Scientist: What surface does this antibody Fv cover on the PRC-barrel domain-containing protein from Bacillota?

The target is: MRLCELQEKEVINVCNCKCLGNVIDLEFDEKTGCIQALIVPGPCKLFGMFGHEFEFCIPWKCIVRIGPDIILVEIKEEDCRRKL

The starting design is: VH: QVQLVQSGAEVKKPGASVKVSCKASGYTLSSYPINWVRQAPGQGLEWMGWILAGADYTNYAQKVQGRVTMTADTSTSTAYMDLRSLRSDDTAVYYCARGFDREQLFSLGVWGQGTTVTVSS VL: DIVMTQTPLSLSVTPGQPASISCKSSQSLLDVDGDNILYWYLQKPGQPPQLLIYKASNRFSGVPDRFSGSGSGTDFTLKISRVEAEDVGIYYCMQGFNNPATFGQGTKVEIK

Structure prediction before any mutation:
């Protein structure tokens, strides 16, 4: 699977049946080459002049299923958000 | 336009099974979860679970866990809810429902017409 | 599971008068995006439920502006500014914040 194919998939949190959006970046361990997390953008907030206030950093271990068009994750969203 | 059309009413005896169908049109079935909600006569709404066919994933309410199977046939654009070991308190109208958009999948803006299942001896 | 408590359970209203329905959740429904994941449905006699309000305060397409939702966290209210005969039915709040989704007990609205 190529990165561009992964980025085409929508991420859905099974805990609340919410579509979080698409993968925009990855974190990986430079020593092993293993993917550590998926990065999904947070929503634009108030005023619209500031892009995203946060992003979701979703640990790879939280992936339940990778389908053709969808990535299912099981997360507590408050634990995965990271301020930008 | 998005529609959900359900199978007709069923009368069953205790201990039997029922399989309710929900045919989707106007969208790709595998792209949205299908929720199942039931309503016993004179009672409120009870969520039973959901299926996302595009990920082969199901989630069942604890009360019906072990007796329910939710499936989908993407070639016919049809979701199914199979409830086994029927009891008289399973008498209800069974609805399938879908979120109106992809952002809030529990914003159930599209509902089937309902399927009445009567369990009586 | 998140418990949803509606009050009153029954409401008899003179046509043209306002109505107000309360929904309280056993925990906050405010998500990380700042949205309250609370929905209002109307079930008219003999019909499936229909969505009225999503994210606590947003009217769904085709819903008259006499319906409004408000509240945040654990306390939510549905208001009908002028009840009409077509508004008769059972109103349900629902949370979609945590699995499993749960409904309030329902509020039956009648015309007297």
């Amino acid at each position: 699977m190529r990165l561009c194919e992964l980025q085409e998939k929508e991420v859905i949190n099974v805990c609340n049946c919410k579509c979080l959006g698409n993968v925009i970046d990855l974190e990986f361990d430079e020593k092993t080459g293993c993917i550590q997390a998926l990065i999904v953008p947070g929503p634009c907030k108030l005023f619209g002049m500031f892009g995203h206030e946060f992003e979701f950093c979703i640990p790879w271990k939280c992936i339940v299923r990778i389908g053709p068009d969808i990535i299912l994750v099981e997360i507590k969203e408050e634990d995965c958000r990271r301020k930008l | 336009q998005v529609q959900l059309v359900q199978s007709g009413a069923e009368v069953k005896k205790p201990g039997a099974s029922v399989k309710v169908s929900c045919k989707a049109s106007g969208y790709t079935l595998s792209s949205y979860p299908i929720n199942w909600v039931r309503q016993a006569p004179g009672q409120g709404l009870e969520w039973m679970g959901w299926i996302l066919a595009g990920a082969d994933y199901t989630n069942y309410a604890q009360k019906v866990q072990g007796r329910v199977t939710m499936t989908a046939d993407t070639s016919t654009s049809t979701a199914y809810m199979d409830l086994r070991s029927l009891r008289s308190d399973d008498t209800a109208v069974y609805y399938c429902a879908r979120g109106f958009d992809r952002e809030q999948l529990f914003s159930l803006g599209v509902w089937g017409q309902g399927t009445t299942v009567t369990v009586s001896s | 599971d998140i418990v949803m408590t509606q009050t009153p359970l029954s409401l008899s209203v003179t046509p043209g008068q306002p109505a107000s329905i309360s929904c309280k959740s056993s925990q906050s429904l405010l998500d990380v995006d700042g949205d309250n994941i609370l929905y209002w449905y109307l079930q008219k006699p003999g019909q499936p439920p229909q969505l009225l309000i999503y994210k606590a305060s947003n009217r769904f397409s085709g819903v008259p502006d006499r319906f409004s939702g408000s509240g945040s966290g654990t306390d939510f209210t549905l208001k009908i500014s002028r009840v009409e005969a077509e508004d008769v039915g059972i109103y349900y709040c629902m949370q979609g914040f945590n699995n499993p989704a749960t409904f309030g007990q329902g509020t039956k609205v009648e015309i007297k």

Colleague: It covers strands and loops where the target's nonpolar Ile12, Val14, Cys17, Val64, Ile70 and Leu72 lie alongside its charged Glu10, Lys18 and Arg65. Numbering runs sequentially along each chain, without an antibody scheme. All structures and outcomes here come from comparing computed models, not from measurement.

Scientist: How do heavy-chain p.Tyr57Asp and p.Gln104Glu affect binding?

Colleague: Predicted binding is greatly impaired. In the starting design, Tyr57 of CDR-H2 rests against target Val14, Val64 and Leu72, while Gln104 of CDR-H3 grazes target Lys18. The mutant cannot be placed reliably, so its contacts offer no explanation. The starting design remains the current lead.

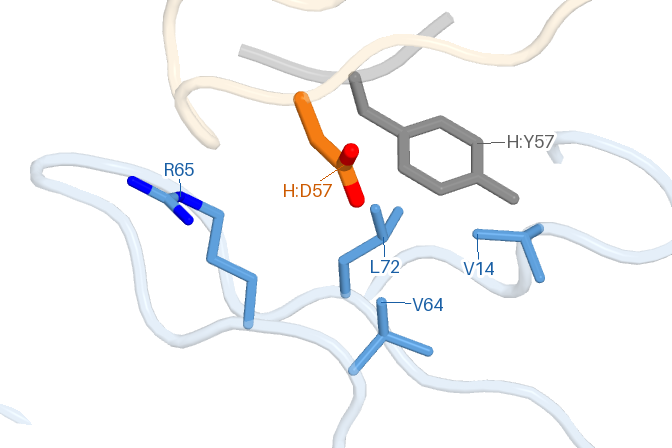
Heavy-chain p.Tyr57Asp, with the old side chain gray, the new one orange, and target Val14, Val64, Arg65 and Leu72 blue. These views use one predicted model apiece and draw its polar contacts as dashes; the text follows the consensus of the predictions, so the two can differ.

Scientist: With heavy-chain p.Gln104Glu and p.Leu105Phe, does it hold on as well?

Colleague: No, it is predicted to hold on less well. Leu105 in CDR-H3 normally sits against target Ile12 and Cys17. A rigid ring may fit poorly there, but the mutant's placement is uncertain, and the glutamate could also be responsible.

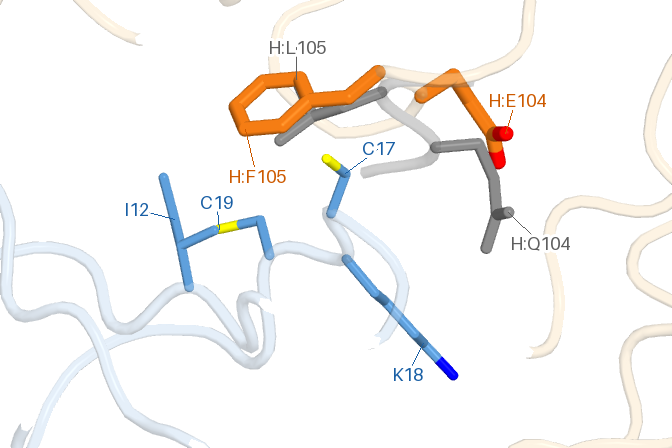
Heavy-chain p.Leu105Phe and p.Gln104Glu with target Ile12, Cys17, Lys18 and Cys19.

Scientist: What is your estimate for heavy-chain p.Arg102Tyr and p.Glu103Asp?

Colleague: They are expected to impair binding severely. In CDR-H3, Arg102 forms a salt bridge with target Glu10, and Glu103 brushes target Lys18 and Cys19. Tyrosine removes a charge and aspartate shortens a side chain, but without a dependable model of the complex, the cause stays open.

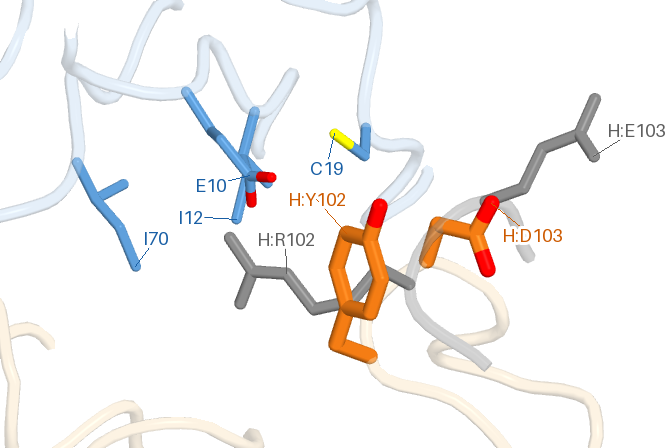
Heavy-chain p.Arg102Tyr and p.Glu103Asp with target Glu10, Ile12, Cys19 and Ile70.

Scientist: Do heavy-chain p.Pro33Lys and p.Leu52Lys make a better, worse or equivalent binder?

Colleague: A far worse one, by prediction. Pro33 in CDR-H1 meets target Cys17, and Leu52 in CDR-H2 meets target Ile70. No convincing arrangement emerges for the mutant, though burying lysine charges against such nonpolar partners is plausibly costly.

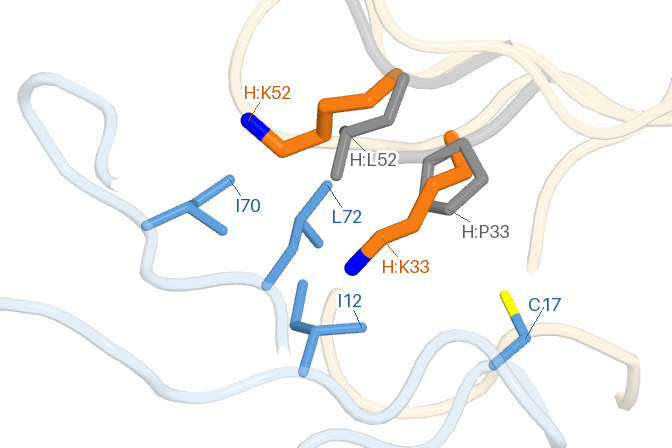
Heavy-chain p.Leu52Lys and p.Pro33Lys, overlaid on the earlier design's pose, with target Ile12, Cys17, Ile70 and Leu72.

Scientist: Would heavy-chain p.Glu103Gln and p.Gln104Asn mature affinity?

Colleague: Yes, predicted affinity rises, and this becomes the current lead. Both old residues only skim the target. Now heavy-chain Gln103 grazes target Glu10, and its neighbour Asn104 has no stable partner. The benefit may be indirect: heavy-chain Trp50 gains contact with target Cys17, while heavy-chain Asn59 and light-chain Asn99 gain hydrogen bonds to the backbone of target Val14.

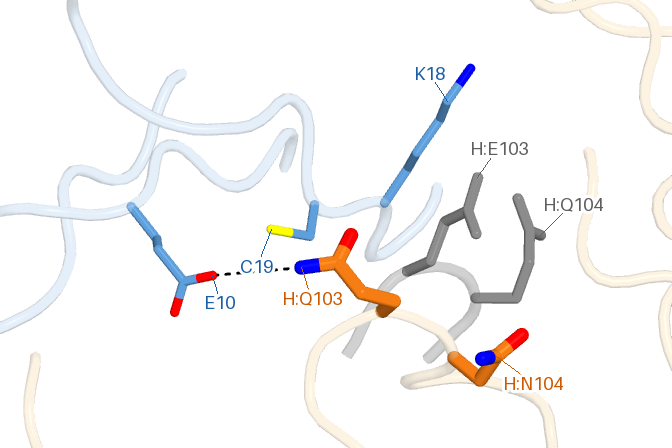
Heavy-chain p.Glu103Gln and p.Gln104Asn with target Glu10, Lys18 and Cys19.

Scientist: Characterise heavy-chain p.Leu52Trp, p.Gly54Arg and p.Arg102Leu with light-chain p.Gly96Asn.

Colleague: Modelled binding is sharply impaired. On the heavy chain, Trp52 reaches target Ile12 as well as Ile70, and Arg54 takes over the bridge to target Glu10 as Leu102 disengages. Light-chain Asn96 bonds to the backbone of target Asn16. However, heavy-chain Pro33 and Leu105 lose target Cys17 and Ile12 respectively, and light-chain Asn99 loses target Val14. These losses may outweigh the additions.

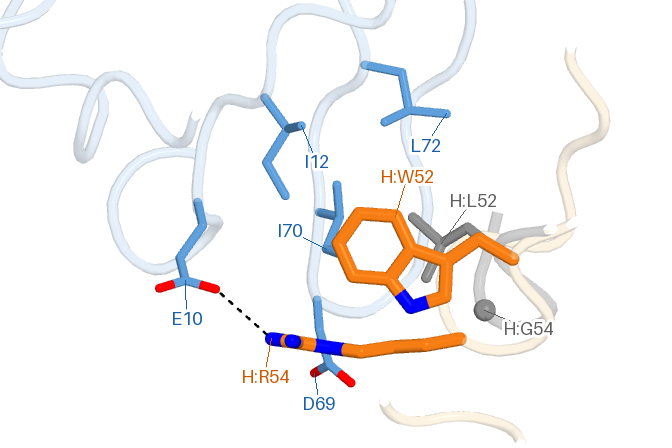
Heavy-chain p.Leu52Trp and p.Gly54Arg with target Glu10, Ile12, Asp69, Ile70 and Leu72.

Scientist: Does it hold as well with heavy-chain p.Pro33Ala and p.Leu105Gln plus light-chain p.Val32Ile and p.Ala101Pro?

Colleague: Yes, and even better in the prediction, so all four carry forward. Heavy-chain Gln105 trades contact with target Ile12 for a backbone hydrogen bond with target Cys17. Ile32 in CDR-L1 keeps target Glu77 and Glu78, exchanging Phe54 and Phe56 for Arg81. Heavy-chain Ala33 lets go of target Cys17, and light-chain position 101 remains unengaged. Heavy-chain Ser30 and Gly54 also gain hydrogen bonds to target Asp69. No single mutation can be credited.

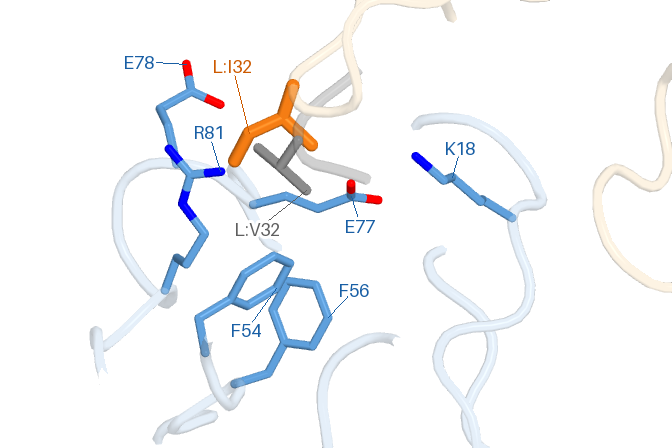
Light-chain p.Val32Ile with target Phe54, Phe56, Glu77, Glu78 and Arg81.

Scientist: Estimate the effect of heavy-chain p.Arg102Lys with light-chain p.Asn99Trp.

Colleague: A large loss of binding is predicted. Lysine preserves the bridge to target Glu10. Tryptophan in CDR-L3 keeps the backbone bond to target Cys15, but loses asparagine's packing there and its bond to target Val14. Heavy-chain Gln103 and Gln105 also lose backbone bonds to target Cys19 and Cys17. Perhaps the bulky ring disturbs this close approach.

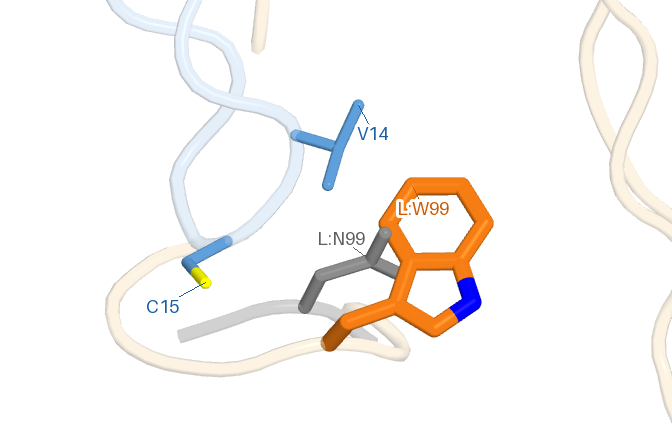
Light-chain p.Asn99Trp with target Val14 and Cys15.

Scientist: Evaluate heavy-chain p.Ala55His, p.Asp56Tyr and p.Tyr57Asp with light-chain p.Asp33Tyr.

Colleague: The computed binder is roughly equivalent, so the current lead stays. Heavy-chain His55 extends beyond target Ile70 to Arg65, Gly67 and Pro68. Heavy-chain Tyr56 loses the backbone bond to target Arg65, while heavy-chain Asp57 forms a salt bridge with that arginine. Light-chain Tyr33 replaces a bridge to target Lys18 with packing against target Lys18, Pro43 and Phe56. Gains and losses seem to cancel, making aspartate at heavy-chain 57 tolerable in this company.

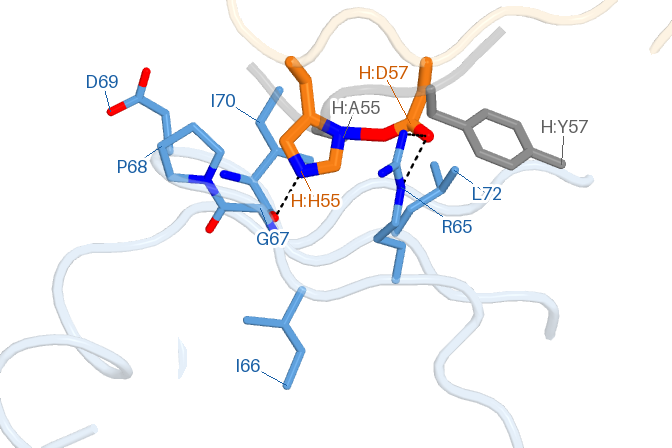
Heavy-chain p.Ala55His and p.Tyr57Asp with target Arg65, Gly67, Pro68, Ile70 and Leu72.

Scientist: Would heavy-chain p.Gln105Leu with light-chain p.Ile32Val count as affinity-maturing?

Colleague: No, these reversions erode predicted affinity. Leucine regains target Ile12 and keeps the backbone bond to Cys17, but the smaller valine only skims the target where isoleucine lay against Glu77, Glu78 and Arg81. Heavy-chain Trp50 also loses target Leu72. Looser packing may be the cause, though neither reversion is isolated.

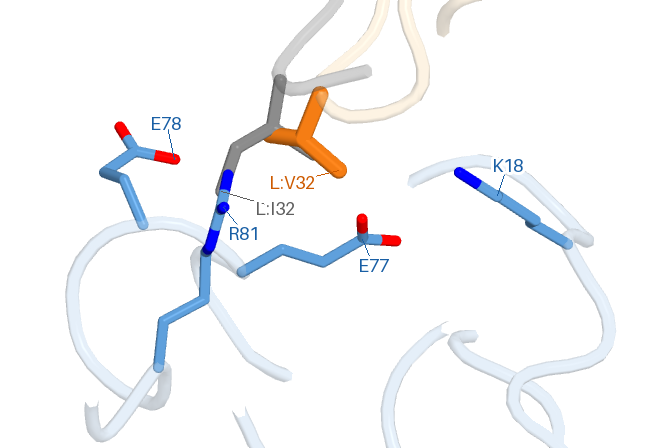
Light-chain p.Ile32Val with target Lys18, Glu77, Glu78 and Arg81.

Scientist: What is the outcome of heavy-chain p.Ser31Arg and p.Leu52Phe?

Colleague: Predicted binding improves, and both join the current lead. Position 31 in CDR-H1, previously unengaged, now forms a salt bridge with target Asp69. Phenylalanine spreads across target Ile12, Ile70 and Leu72, where leucine met only Ile70. Complementary charge and broader nonpolar coverage may both help, despite heavy-chain Gly54 losing its backbone bonds.

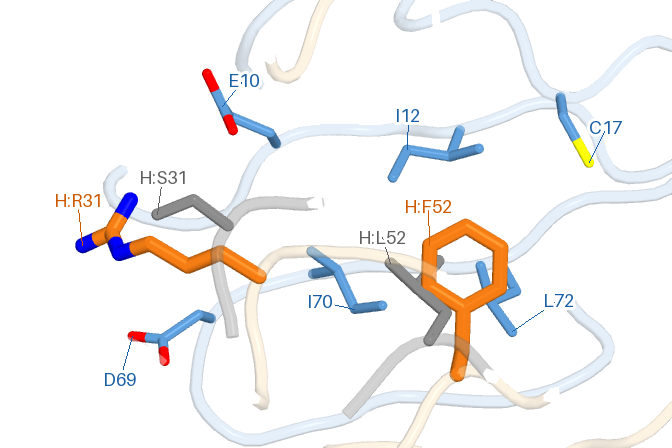
Heavy-chain p.Leu52Phe and p.Ser31Arg with target Glu10, Ile12, Asp69, Ile70 and Leu72.

Scientist: Does the mutant with heavy-chain p.Thr28Arg and p.Tyr57Leu hold on as before?

Colleague: Yes, about as well in the model, and neither mutation is kept. Leucine covers target Val64, Arg65 and Leu72 as tyrosine does, suggesting the ring is dispensable. Arginine bridges to target Asp69 from a formerly idle CDR-H1 position, without evident net benefit.

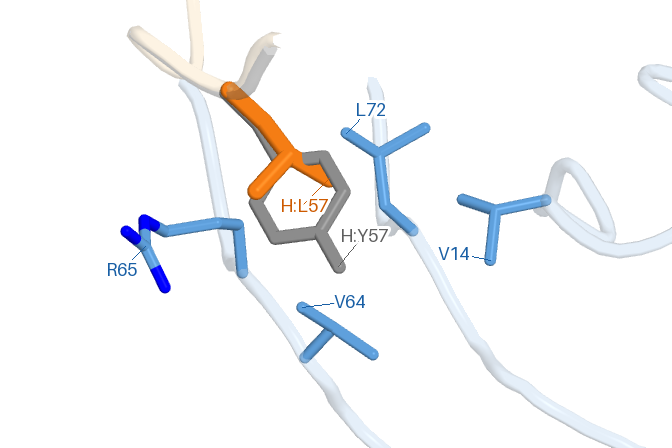
Heavy-chain p.Tyr57Leu with target Val14, Val64, Arg65 and Leu72.

Scientist: Do heavy-chain p.Tyr57Gln and p.Arg102Trp improve, impair or maintain binding?

Colleague: They are expected to roughly maintain it, leaving the current lead in place. Glutamine retains target Val64 and Leu72 but not Arg65. Tryptophan gives up the salt bridge yet lies against target Glu10 and Cys19, so packing may substitute for charge pairing here.

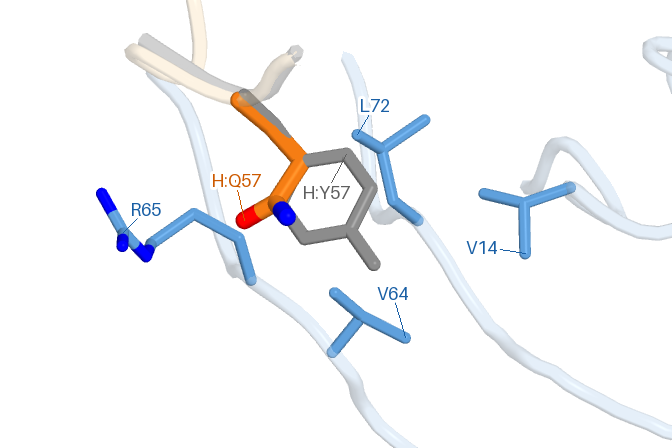
Heavy-chain p.Tyr57Gln with target Val14, Val64, Arg65 and Leu72.

Scientist: And heavy-chain p.Leu29Phe with p.Thr58Ala: better, worse or equivalent?

Colleague: A better predicted binder, which becomes the current lead. Neither position, in CDR-H1 and CDR-H2 respectively, steadily touches the target before or after, so direct contacts don't explain it. The loops may settle differently: heavy-chain Ser30 and Arg31 make new contacts with target Asp69, and heavy-chain Trp50 regains target Leu72.

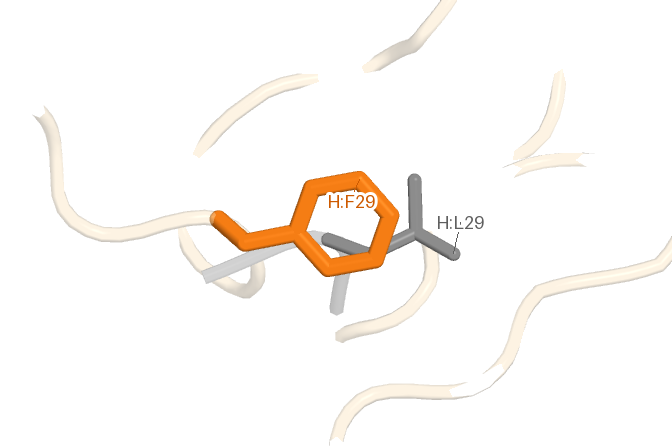
Heavy-chain p.Leu29Phe, with no target residue near enough to draw.

Scientist: Are heavy-chain p.Ser30Thr and p.Arg31Ser affinity-maturing?

Colleague: No, computed affinity falls. Threonine keeps the hydrogen bond to target Asp69 and touches Pro68. Serine gives up arginine's bridges to target Glu10 and Asp69 and its bonds to the target backbone. Heavy-chain Gly54 also loses backbone bonds, and Trp50 loses target Leu72, so the cost may be spread across both loops.

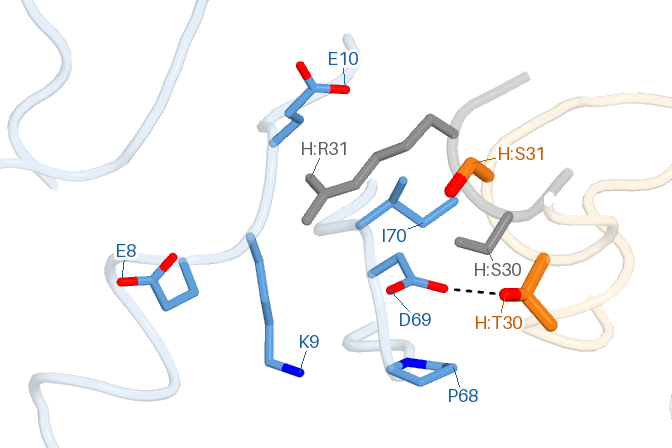
Heavy-chain p.Arg31Ser and p.Ser30Thr with target Glu8, Glu10, Pro68, Asp69 and Ile70.

Scientist: Characterise heavy-chain p.Arg102Tyr with light-chain p.Asn99Asp.

Colleague: Predicted binding is impaired. Tyrosine lies against target Glu10 and Cys19 without a salt bridge, much as the tolerated tryptophan does. That casts suspicion on aspartate, whose side chain cannot donate asparagine's hydrogen bond to target Val14 and no longer nestles against Cys15. Heavy-chain Arg31 also loses target Asp69, however, so blame is uncertain.

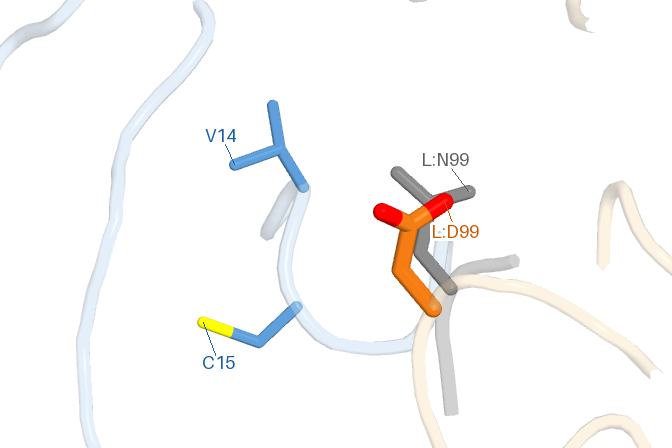
Light-chain p.Asn99Asp with target Val14 and Cys15.

Scientist: Does it hold as well with heavy-chain p.Arg31Tyr and p.Gln103Tyr?

Colleague: Yes, about as well by prediction, so the current lead stands. Heavy-chain Tyr31 loses arginine's bridges and merely brushes target Asp69 and Ile70. Heavy-chain Tyr103 keeps the backbone bond to target Cys19 and adds packing there. Either that compensates, or the bridges matter less than they appear to.

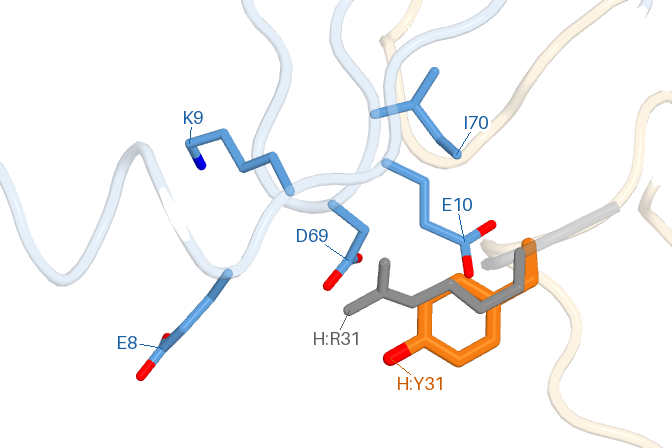
Heavy-chain p.Arg31Tyr with target Glu8, Lys9, Glu10, Asp69 and Ile70.

Scientist: Which design is best overall?

Colleague: The one carrying heavy-chain p.Leu29Phe, p.Ser31Arg, p.Pro33Ala, p.Leu52Phe, p.Thr58Ala, p.Glu103Gln, p.Gln104Asn and p.Leu105Gln, with light-chain p.Val32Ile and p.Ala101Pro. Its interface is confidently modelled, and it is predicted to bind far better than the start.

Its sequence is: VH: QVQLVQSGAEVKKPGASVKVSCKASGYTFSRYAINWVRQAPGQGLEWMGWIFAGADYANYAQKVQGRVTMTADTSTSTAYMDLRSLRSDDTAVYYCARGFDRQNQFSLGVWGQGTTVTVSS VL: DIVMTQTPLSLSVTPGQPASISCKSSQSLLDIDGDNILYWYLQKPGQPPQLLIYKASNRFSGVPDRFSGSGSGTDFTLKISRVEAEDVGIYYCMQGFNNPPTFGQGTKVEIK

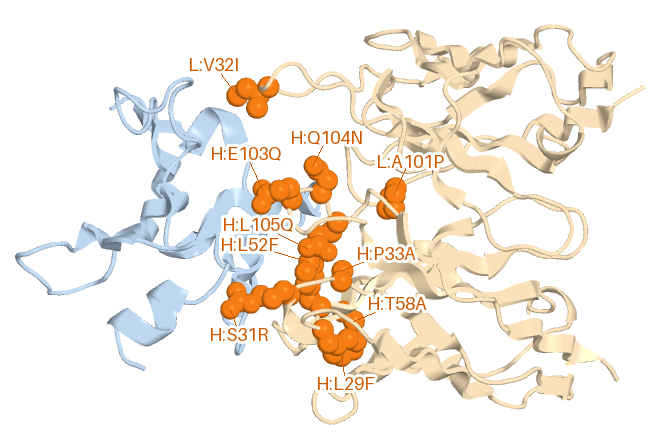
The whole final complex, with the target pale blue, the binder pale orange, and side chains differing from the start as orange spheres.

Scientist: So what does this target want from a binder?

Colleague: The predictions favor nonpolar coverage from CDR-H2, with Trp50 and Phe52 over the target's Ile12, Val14, Cys17, Ile70 and Leu72. Heavy-chain 57 extends that patch but need not be aromatic. They also favor hydrogen bonds to the target's backbone: heavy-chain Gly54 to its Asp69 and Ile70, heavy-chain 103 and 105 to its Cys19 and Cys17, and light-chain Asn99, a small amide, to its Val14 and Cys15. Heavy-chain Phe106 and light-chain Ile32 add packing.

Around these, the favored charges are complementary: heavy-chain Arg31 and Arg102 face target Glu10, the former also Asp69, heavy-chain Asp56 faces target Arg65, and light-chain Asp31 and Asp33 face target Lys18. Either heavy-chain arginine can give way to an aromatic residue in some combinations.

The models disfavor lysines at heavy-chain 33 and 52, glutamate at heavy-chain 104, tryptophan or aspartate at light-chain 99, and returning to the smaller starting residues at heavy-chain 31 or light-chain 32. Each warning is an inference from mutations made together.